Mutations at the interface of a helical minibinder and a bacterial TIR domain-containing protein

The surface covered by the binder lay mostly along a helix near the N-terminus of the target, a TIR domain-containing protein from Pseudomonadota, and extended onto adjacent strands and loops. It mixed nonpolar side chains with glutamates and was flanked by arginines. All structures were computed rather than measured, and each mutation's effect was inferred from how a structure prediction model scored the interface.

Target sequence: MAESLFRIQTRTQFHEALLAAIEEAAYGGWPELRLCDGDYADWPLGDRRFVAALERWVTSRRRLVLLASTFDDVARRHARWVAWRKPWSHVVECRVNEEASELPCLLHAPGNLHLELVDRTTYRGTVSRERSDLVRGREIFDAVLQRSMPAFPATTAGL

Starting binder sequence: GELSEEEIEEARELRESYAALLTFLARDIQALMRKLANSGGMSEEEKEAIKKALRAVIRVYAHRAEKYIEVSEKLS

Folding the sequences together gives this model.
Amino acid sequence: MAESLFRIQTRTQFHEALLAAIEEAAYGGWPELRLCDGDYADWPLGDRRFVAALERWVTSRRRLVLLASTFDDVARRHARWVAWRKPWSHVVECRVNEEASELPCLLHAPGNLHLELVDRTTYRGTVSRERSDLVRGREIFDAVLQRSMPAFPATTAGL
Amino acid sequence: GELSEEEIEEARELRESYAALLTFLARDIQALMRKLANSGGMSEEEKEAIKKALRAVIRVYAHRAEKYIEVSEKLS
Repeated sequence: MAESLFRIQTRTQFHEALLAAIEEAAYGGWPELRLCDGDYADWPLGDRRFVAALERWVTSRRRLVLLASTFDDVARRHARWVAWRKPWSHVVECRVNEEASELPCLLHAPGNLHLELVDRTTYRGTVSRERSDLVRGREIFDAVLQRSMPAFPATTAGL
Repeated sequence: GELSEEEIEEARELRESYAALLTFLARDIQALMRKLANSGGMSEEEKEAIKKALRAVIRVYAHRAEKYIEVSEKLS
């Protein structure tokens, strides 16, 4: 039961756990990935390995949702990801939620996996496949999603 | 020269991260194998879902094991 829980304790472990989750999604054909973080500044979105894993995962029938407080750091820091998602505008949905004082830091794959940081500054968090964590993770994401608005359009002419 | 003190420390951190992840994935593989071994009462759809999940985790495990070897070679 608790044996399917992985503890994240460092930035490197966080990055490698995120990458492993995307790779598993690609091999397993997971239909949906959900990401949430205030700004994604310390995420590996623009890393070659991360974008390559997303490219292996993505098809026209997949859904990738990013929730954030702002996409400024994604636009500024994660150029490879920004370029990668342009042809995938019908798969990749970016949304902003400015109402919450602090957004959770998580990756949620419905029915498959939930990864979250409890403390973003020390990179303490968990990866879980437990049913209760999957239900809770879906509910956390849905609550933030419900009060979000579309953001960060895929067009190069988008302001 | 070769690796700076900073690069060695980064490589050690990465190796530890791979080892932790590999341990987690190995436990997942064992759990999925047990689930499949006990799947006699499940539908064919459920059995196929378990097999698909098992294949996916095995592939992630193999990929990370290669990375662990690569970083270990840099440190030796």

The 76-residue binder met this surface with two helices. The first ran past target Q13 and E16 and reached target F6 and R129, while the second covered target A20, E23, E24 and Y27. A script chose the mutations, and each mutant was built on and compared with the reference, the best design so far. Target residues are always labelled as such; all others are the binder's.

The first mutant combined D28E and V60I. D28, in the first helix, had formed a salt bridge with target R129, and V60, in the second, had nestled among target A20, E23, E24 and Y27. The mutant was inferior by the score. E28 kept the bridge, but I60 lost target A20, and L14 and R64 also lost contacts. Isoleucine may have been too large here, although neither mutation was tested alone.

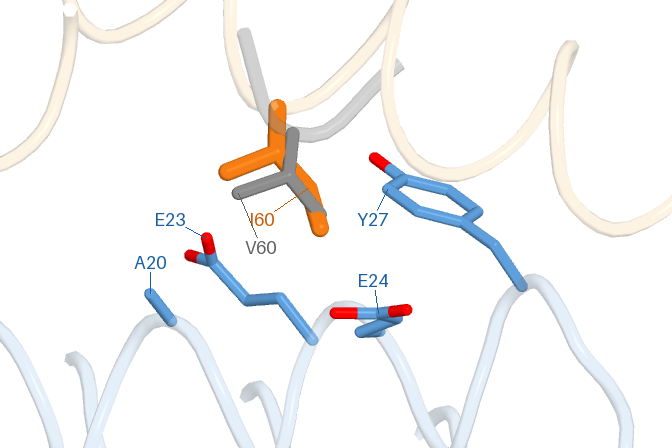
V60I beside target A20, E23, E24 and Y27, with the old side chain gray, the new one orange and target residues blue. Each close-up shows one of several predicted models, with close polar atoms joined by dashes; only those that persist from model to model count as bonds in the text.

F24Y and R59S altered a ring lying against target S4, L5, F6 and V127 and an arginine resting on target Y27. The model rated binding about equally likely. Y24 kept all but target V127, and S59 still reached target Y27, so the main packing apparently survived.

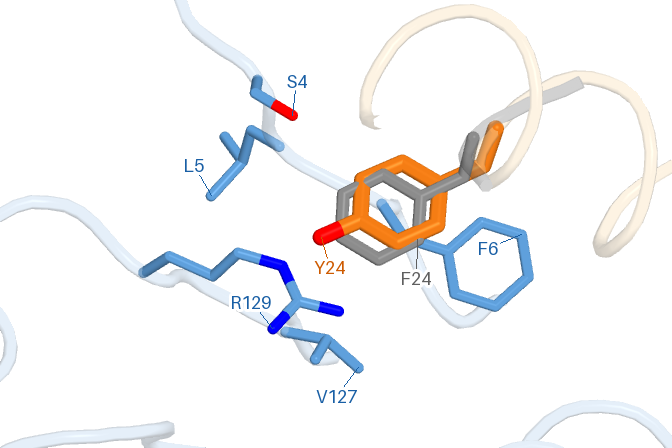
F24Y with target S4, L5, F6, V127 and R129.

A56S and R59V changed two second-helix residues that touched target Y27. This mutant was expected to be a far weaker binder. Both new residues still met that ring, and L14 gained target T12, so the contacts did not explain the result. Serine and valine both favor helices less than the residues they replaced, which may have mattered.

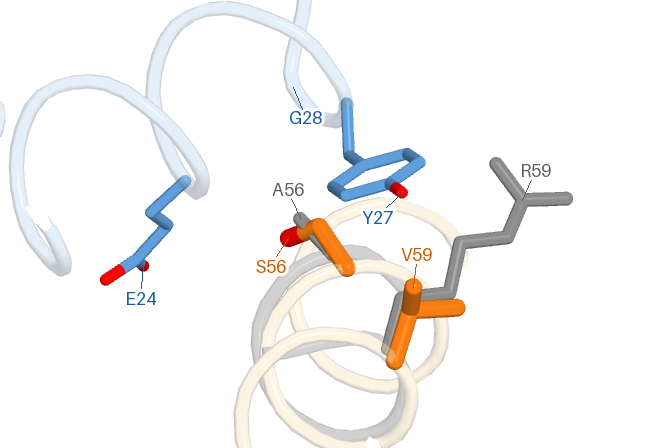
A56S and R59V near target E24, Y27 and G28.

R27L replaced a first-helix arginine that only grazed target E3, while A56H replaced the alanine against target Y27. Binding became far less likely, by the model, which could not place the binder with confidence. Histidine may have crowded a space suited to alanine, though losing R27 could also have contributed.

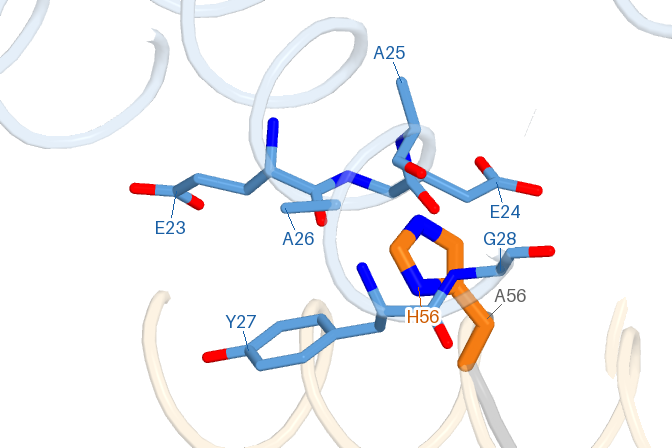
A56H, laid onto the reference pose, beside target E24, Y27 and G28.

L14I, at a first-helix contact with target E16, was paired with R59S, at the contact with target Y27. The result was far inferior by the score. I14 merely brushed target T12, and although S59 kept its partner, A20 lost target F6 and F24 lost target V127. Since R59S had been tolerated alongside F24Y, the β-branched isoleucine was the likelier cause, perhaps by unsettling the first helix.

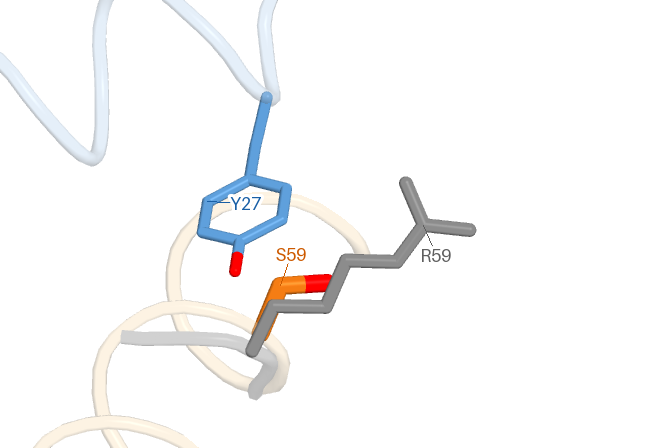
R59S beside target Y27.

S17L and K52L put leucines where serine had touched target Q13 and lysine had touched target G28. A far weaker binder was predicted. L17 reached target F6 as well as Q13, L52 had no stable partner, and the binder shifted. Its first helix gained hydrogen bonds to target T12 and Q13 but lost packing against target E16 and L5, suggesting that the bulkier residue 17 had displaced it.

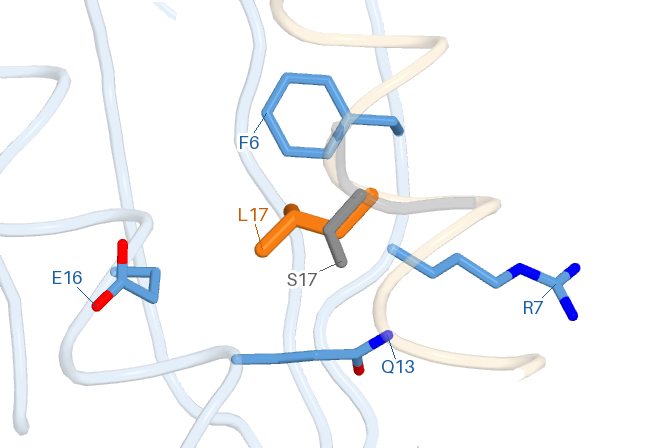
S17L near target F6, Q13 and E16, with the old binder laid onto the new pose.

K52F and K67R replaced two second-helix lysines, one against target G28 and the other near the like-charged target R49. By the model, this mutant was much less likely to bind. F52 still touched target G28, and R67 preserved the charge mismatch, leaving no clear explanation in the contacts.

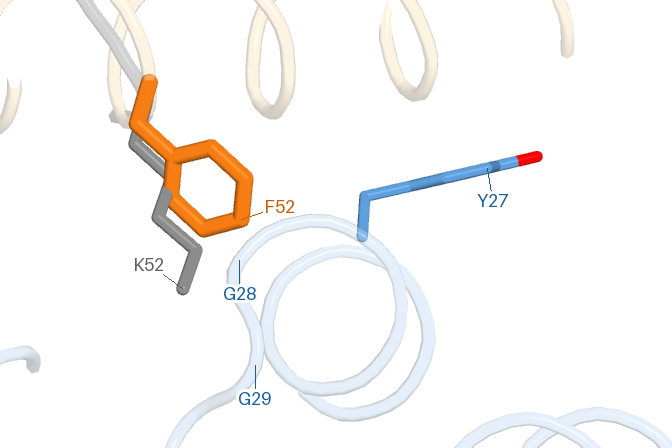
K52F beside target Y27, G28 and G29.

R59E and V60I changed neighbors that shared target Y27, with the valine also meeting target A20, E23 and E24. The mutant scored as far inferior, and its placement was uncertain. A new negative charge near the target's glutamates may have compounded any crowding by isoleucine.

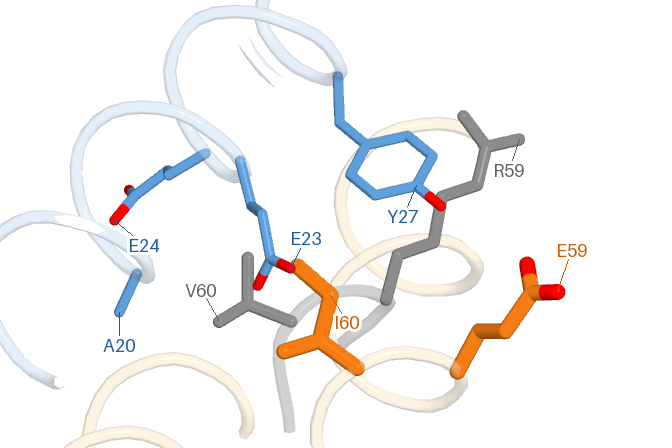
V60I and R59E with target A20, E23, E24 and Y27.

F24Y, at the ring covering target S4, L5, F6 and V127, was next combined with A53R, at a second-helix position without a consistent contact. This mutant was superior by the score and became the reference. Y24 gave up target V127 but hydrogen-bonded to target R129, against which R53 also packed despite their like charges. That bond had been absent when F24Y accompanied R59S, so R53 may have helped position the target arginine.

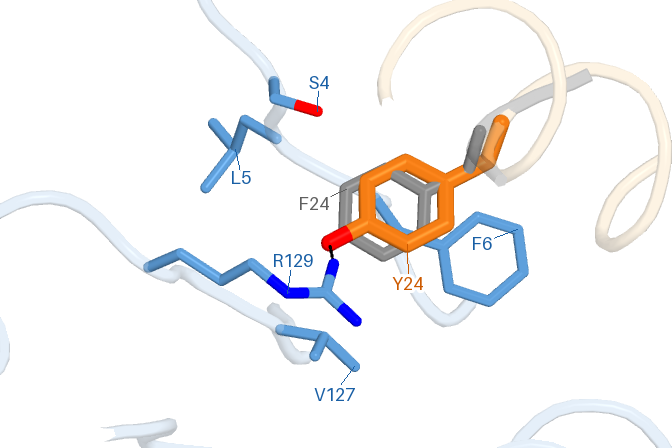
F24Y among target S4, L5, F6, V127 and R129.

On this background, A31D changed a first-helix alanine with no steady partner, and K67W replaced the lysine near target R49. The mutant was expected to be a far stronger binder, and both mutations were carried forward. W67 lay against target L19, while D31 scarcely reached target S4. H63 gained packing and a hydrogen bond with target Y27, although R64 lost target E16 and L19, and Y24 lost target S4. Exchanging a repelled charge for a large ring over a leucine was the likeliest benefit, but it was not isolated.

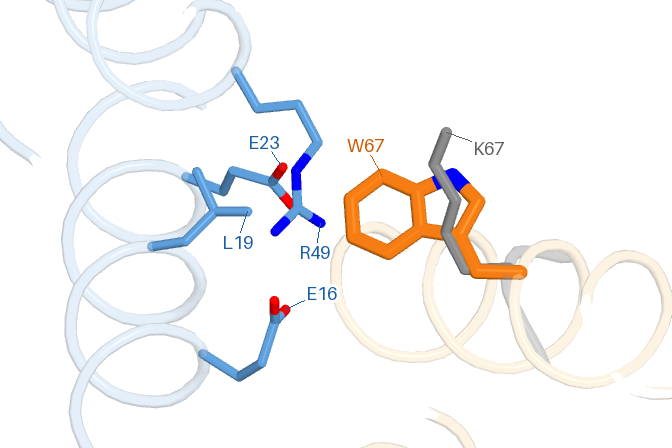
K67W with target E16, L19, E23 and R49.

A20S and A56Y replaced the alanines facing target F6 and Y27, respectively. The model judged binding far less likely and found no reliable arrangement. Tyrosine probably lacked room against the target helix, and serine may have suited the nonpolar target F6 poorly.

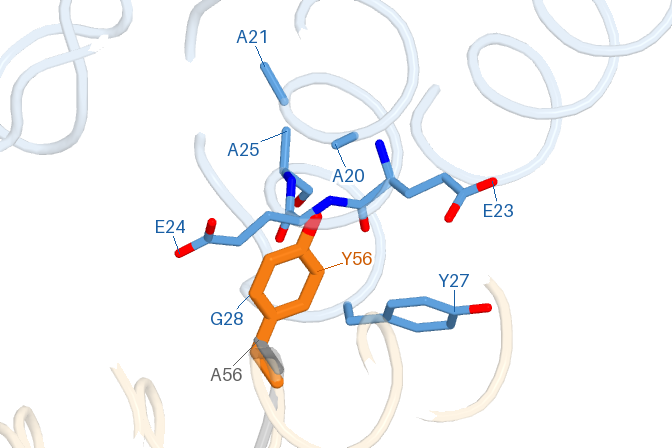
A56Y, laid onto the reference pose, near target E24, Y27 and G28.

R27L and R53S removed two arginines, the first without a lasting contact and the second lying against target R129. A much weaker binder was expected, and no dependable pose emerged. Lost packing at position 53 was possible, but R27L had now appeared in two poor mutants, suggesting a role for R27 that its contacts did not reveal.

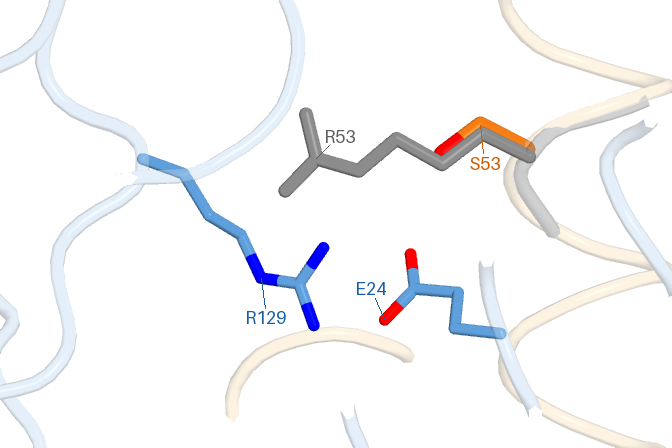
R53S, laid onto the reference pose, with target E24 and R129.

A20L enlarged the alanine against target F6, and R27G removed the unpartnered arginine side chain. By the score, the pair was far inferior. The binder could not be placed confidently; leucine may have collided with the target ring, and glycine may have destabilized the first helix.

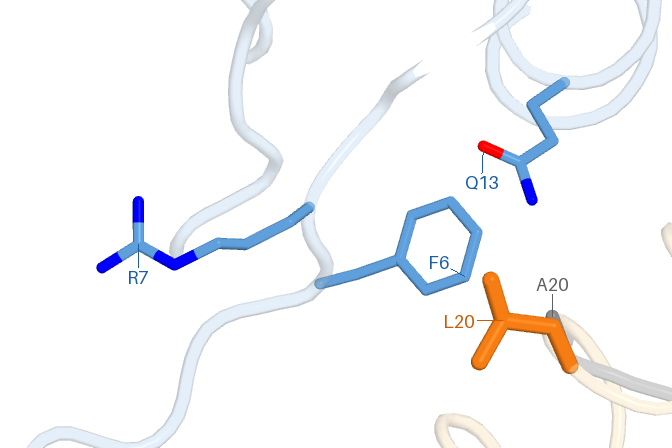
A20L, laid onto the reference pose, beside target F6, R7 and Q13.

S17T and D28T introduced threonines in place of the serine touching target Q13 and the aspartate paired with target R129. This mutant was more likely to bind, by the model, and became the reference. T17 met target T12, Q13 and E16. T28 lost the salt bridge but stayed against target R129 and hydrogen-bonded to target S4. Y24 also regained target S4, and R53 traded its packing for a hydrogen bond to target N112. One added methyl group seemed to fit at position 17 where leucine had not, though either threonine could have supplied the gain.

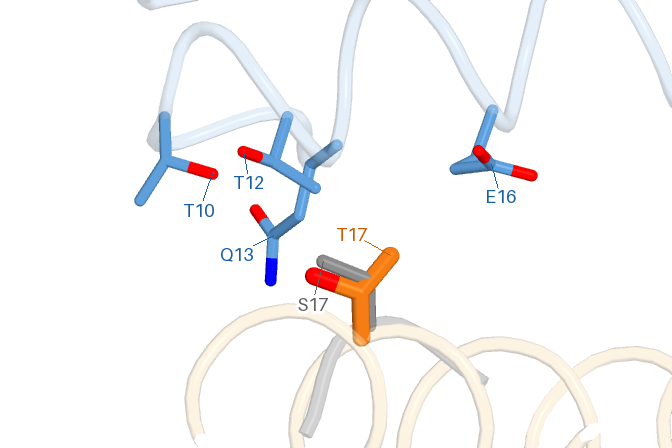
S17T with target T10, T12, Q13 and E16.

E13Q and L21R changed first-helix residues that, in the new reference, respectively hydrogen-bonded to target T12 and lay against target F6 and E16. The prediction was for a far weaker binder. Q13 only skimmed target T10, R21 moved to target A20, and T28 lost both its partners. New salt bridges from R64 to target E16 and from E70 to target R49 did not compensate. A charge in place of the central leucine was plausibly costly, as was the lost bond at position 13.

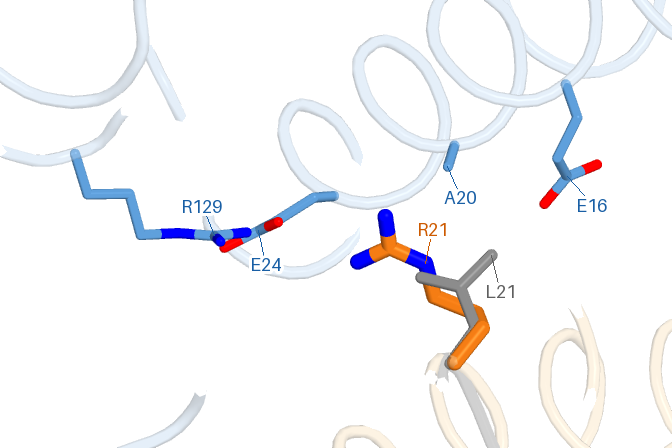
L21R near target E16, A20 and E24, with the old binder laid onto the new pose.

Y24L and H63W replaced the tyrosine spanning target S4, L5, F6 and R129 and the histidine hydrogen-bonded to target E23 and Y27. The mutant proved inferior by the score. L24 retained only target S4 and F6, and W63 kept only the hydrogen bond to target Y27. Both sites had lost packing and a polar contact, so either could have been responsible.

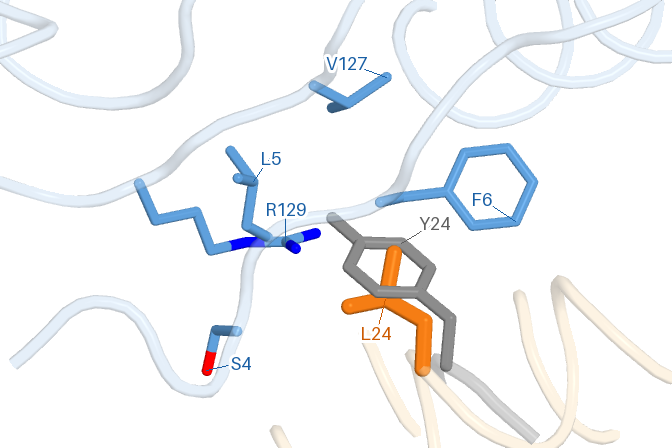
Y24L with target S4, L5, F6 and R129.

Y18H altered a first-helix contact with target E16, and R53Q replaced the arginine bonded to target N112. Predicted binding was essentially unchanged, and the reference was retained. H18 made only glancing contact with target E16, as did Q53 with target E24 and R129. Relief of charge repulsion and a restored salt bridge from R64 to target E16 may have offset the losses.

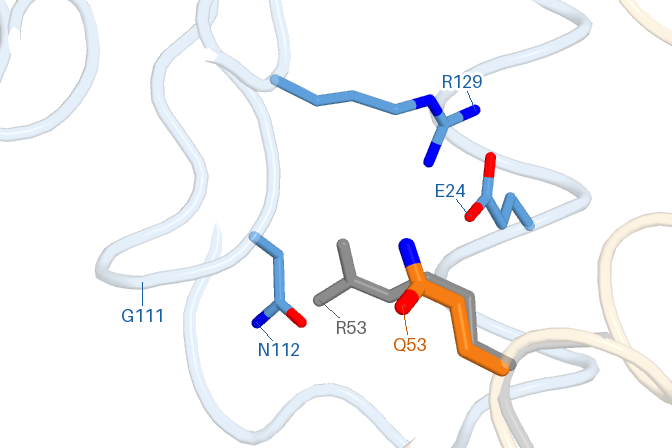
R53Q near target E24, N112 and R129.

A20Y and L21K changed two residues against target F6, of which the leucine also touched target E16. By the model, binding was far less likely, with no trustworthy pose. As with A20L and L21R, excess bulk and a charge in a nonpolar contact were reasonable explanations.

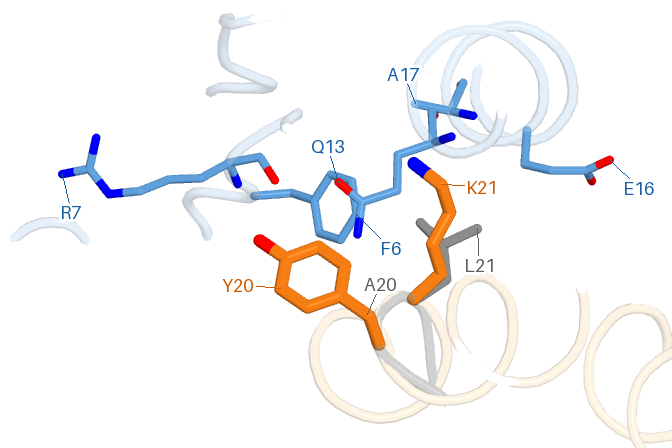
L21K and A20Y, laid onto the reference pose, near target F6, Q13 and E16.

L14H and R59W placed aromatic residues where leucine had touched target E16 and arginine had touched target Y27. The mutant was comparable by the score and was not adopted. H14 met target T12, and W59 covered target E23 and Y27, but V60 lost target Y27 and H63 lost its hydrogen bonds. The tryptophan seemed to gain contacts at its neighbors' expense.

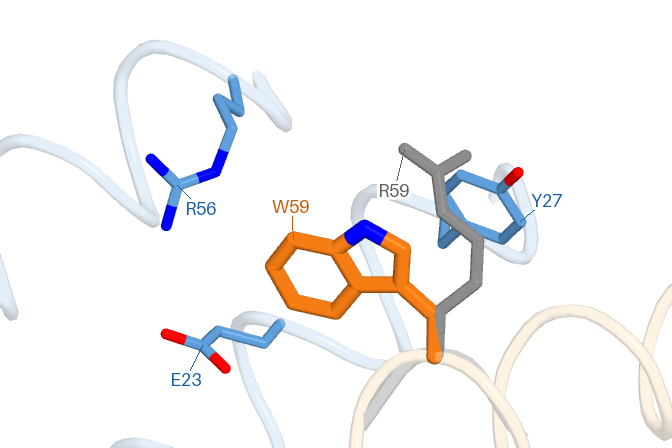
R59W with target E23, Y27 and R56.

The best design overall thus carried S17T, F24Y, D28T, A31D, A53R and K67W. It was expected to be a far stronger binder than the starting design, and its interface was predicted with confidence.

Final binder sequence: GELSEEEIEEARELRETYAALLTYLARTIQDLMRKLANSGGMSEEEKEAIKKRLRAVIRVYAHRAEWYIEVSEKLS

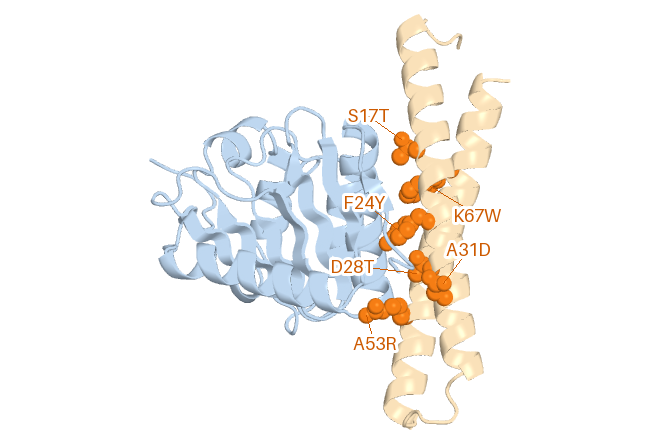
The final complex, with the target pale blue, the binder pale orange and side chains that differ from the start as orange spheres.

On the first helix, the predictions favored a compact threonine at 17 against target T12, Q13 and E16, with alanine at 20 and leucine at 21 against target F6. Tyrosine at 24 and threonine at 28 combined packing with hydrogen bonds around target S4 and R129. On the second helix, they favored small residues at 56 and 60, histidine at 63 bonding to target E23 and Y27, and tryptophan rather than a positive charge at 67, over target L19 and R49. Positions 14, 18, 53 and 59 tolerated some substitutions. Because mutations came in pairs, these assignments remained inferences, but the predictions argued against bulk at 17, 20, 56 or 60, positive charge at 21, negative charge at 59, nonpolar replacements for K52 and removal of R27.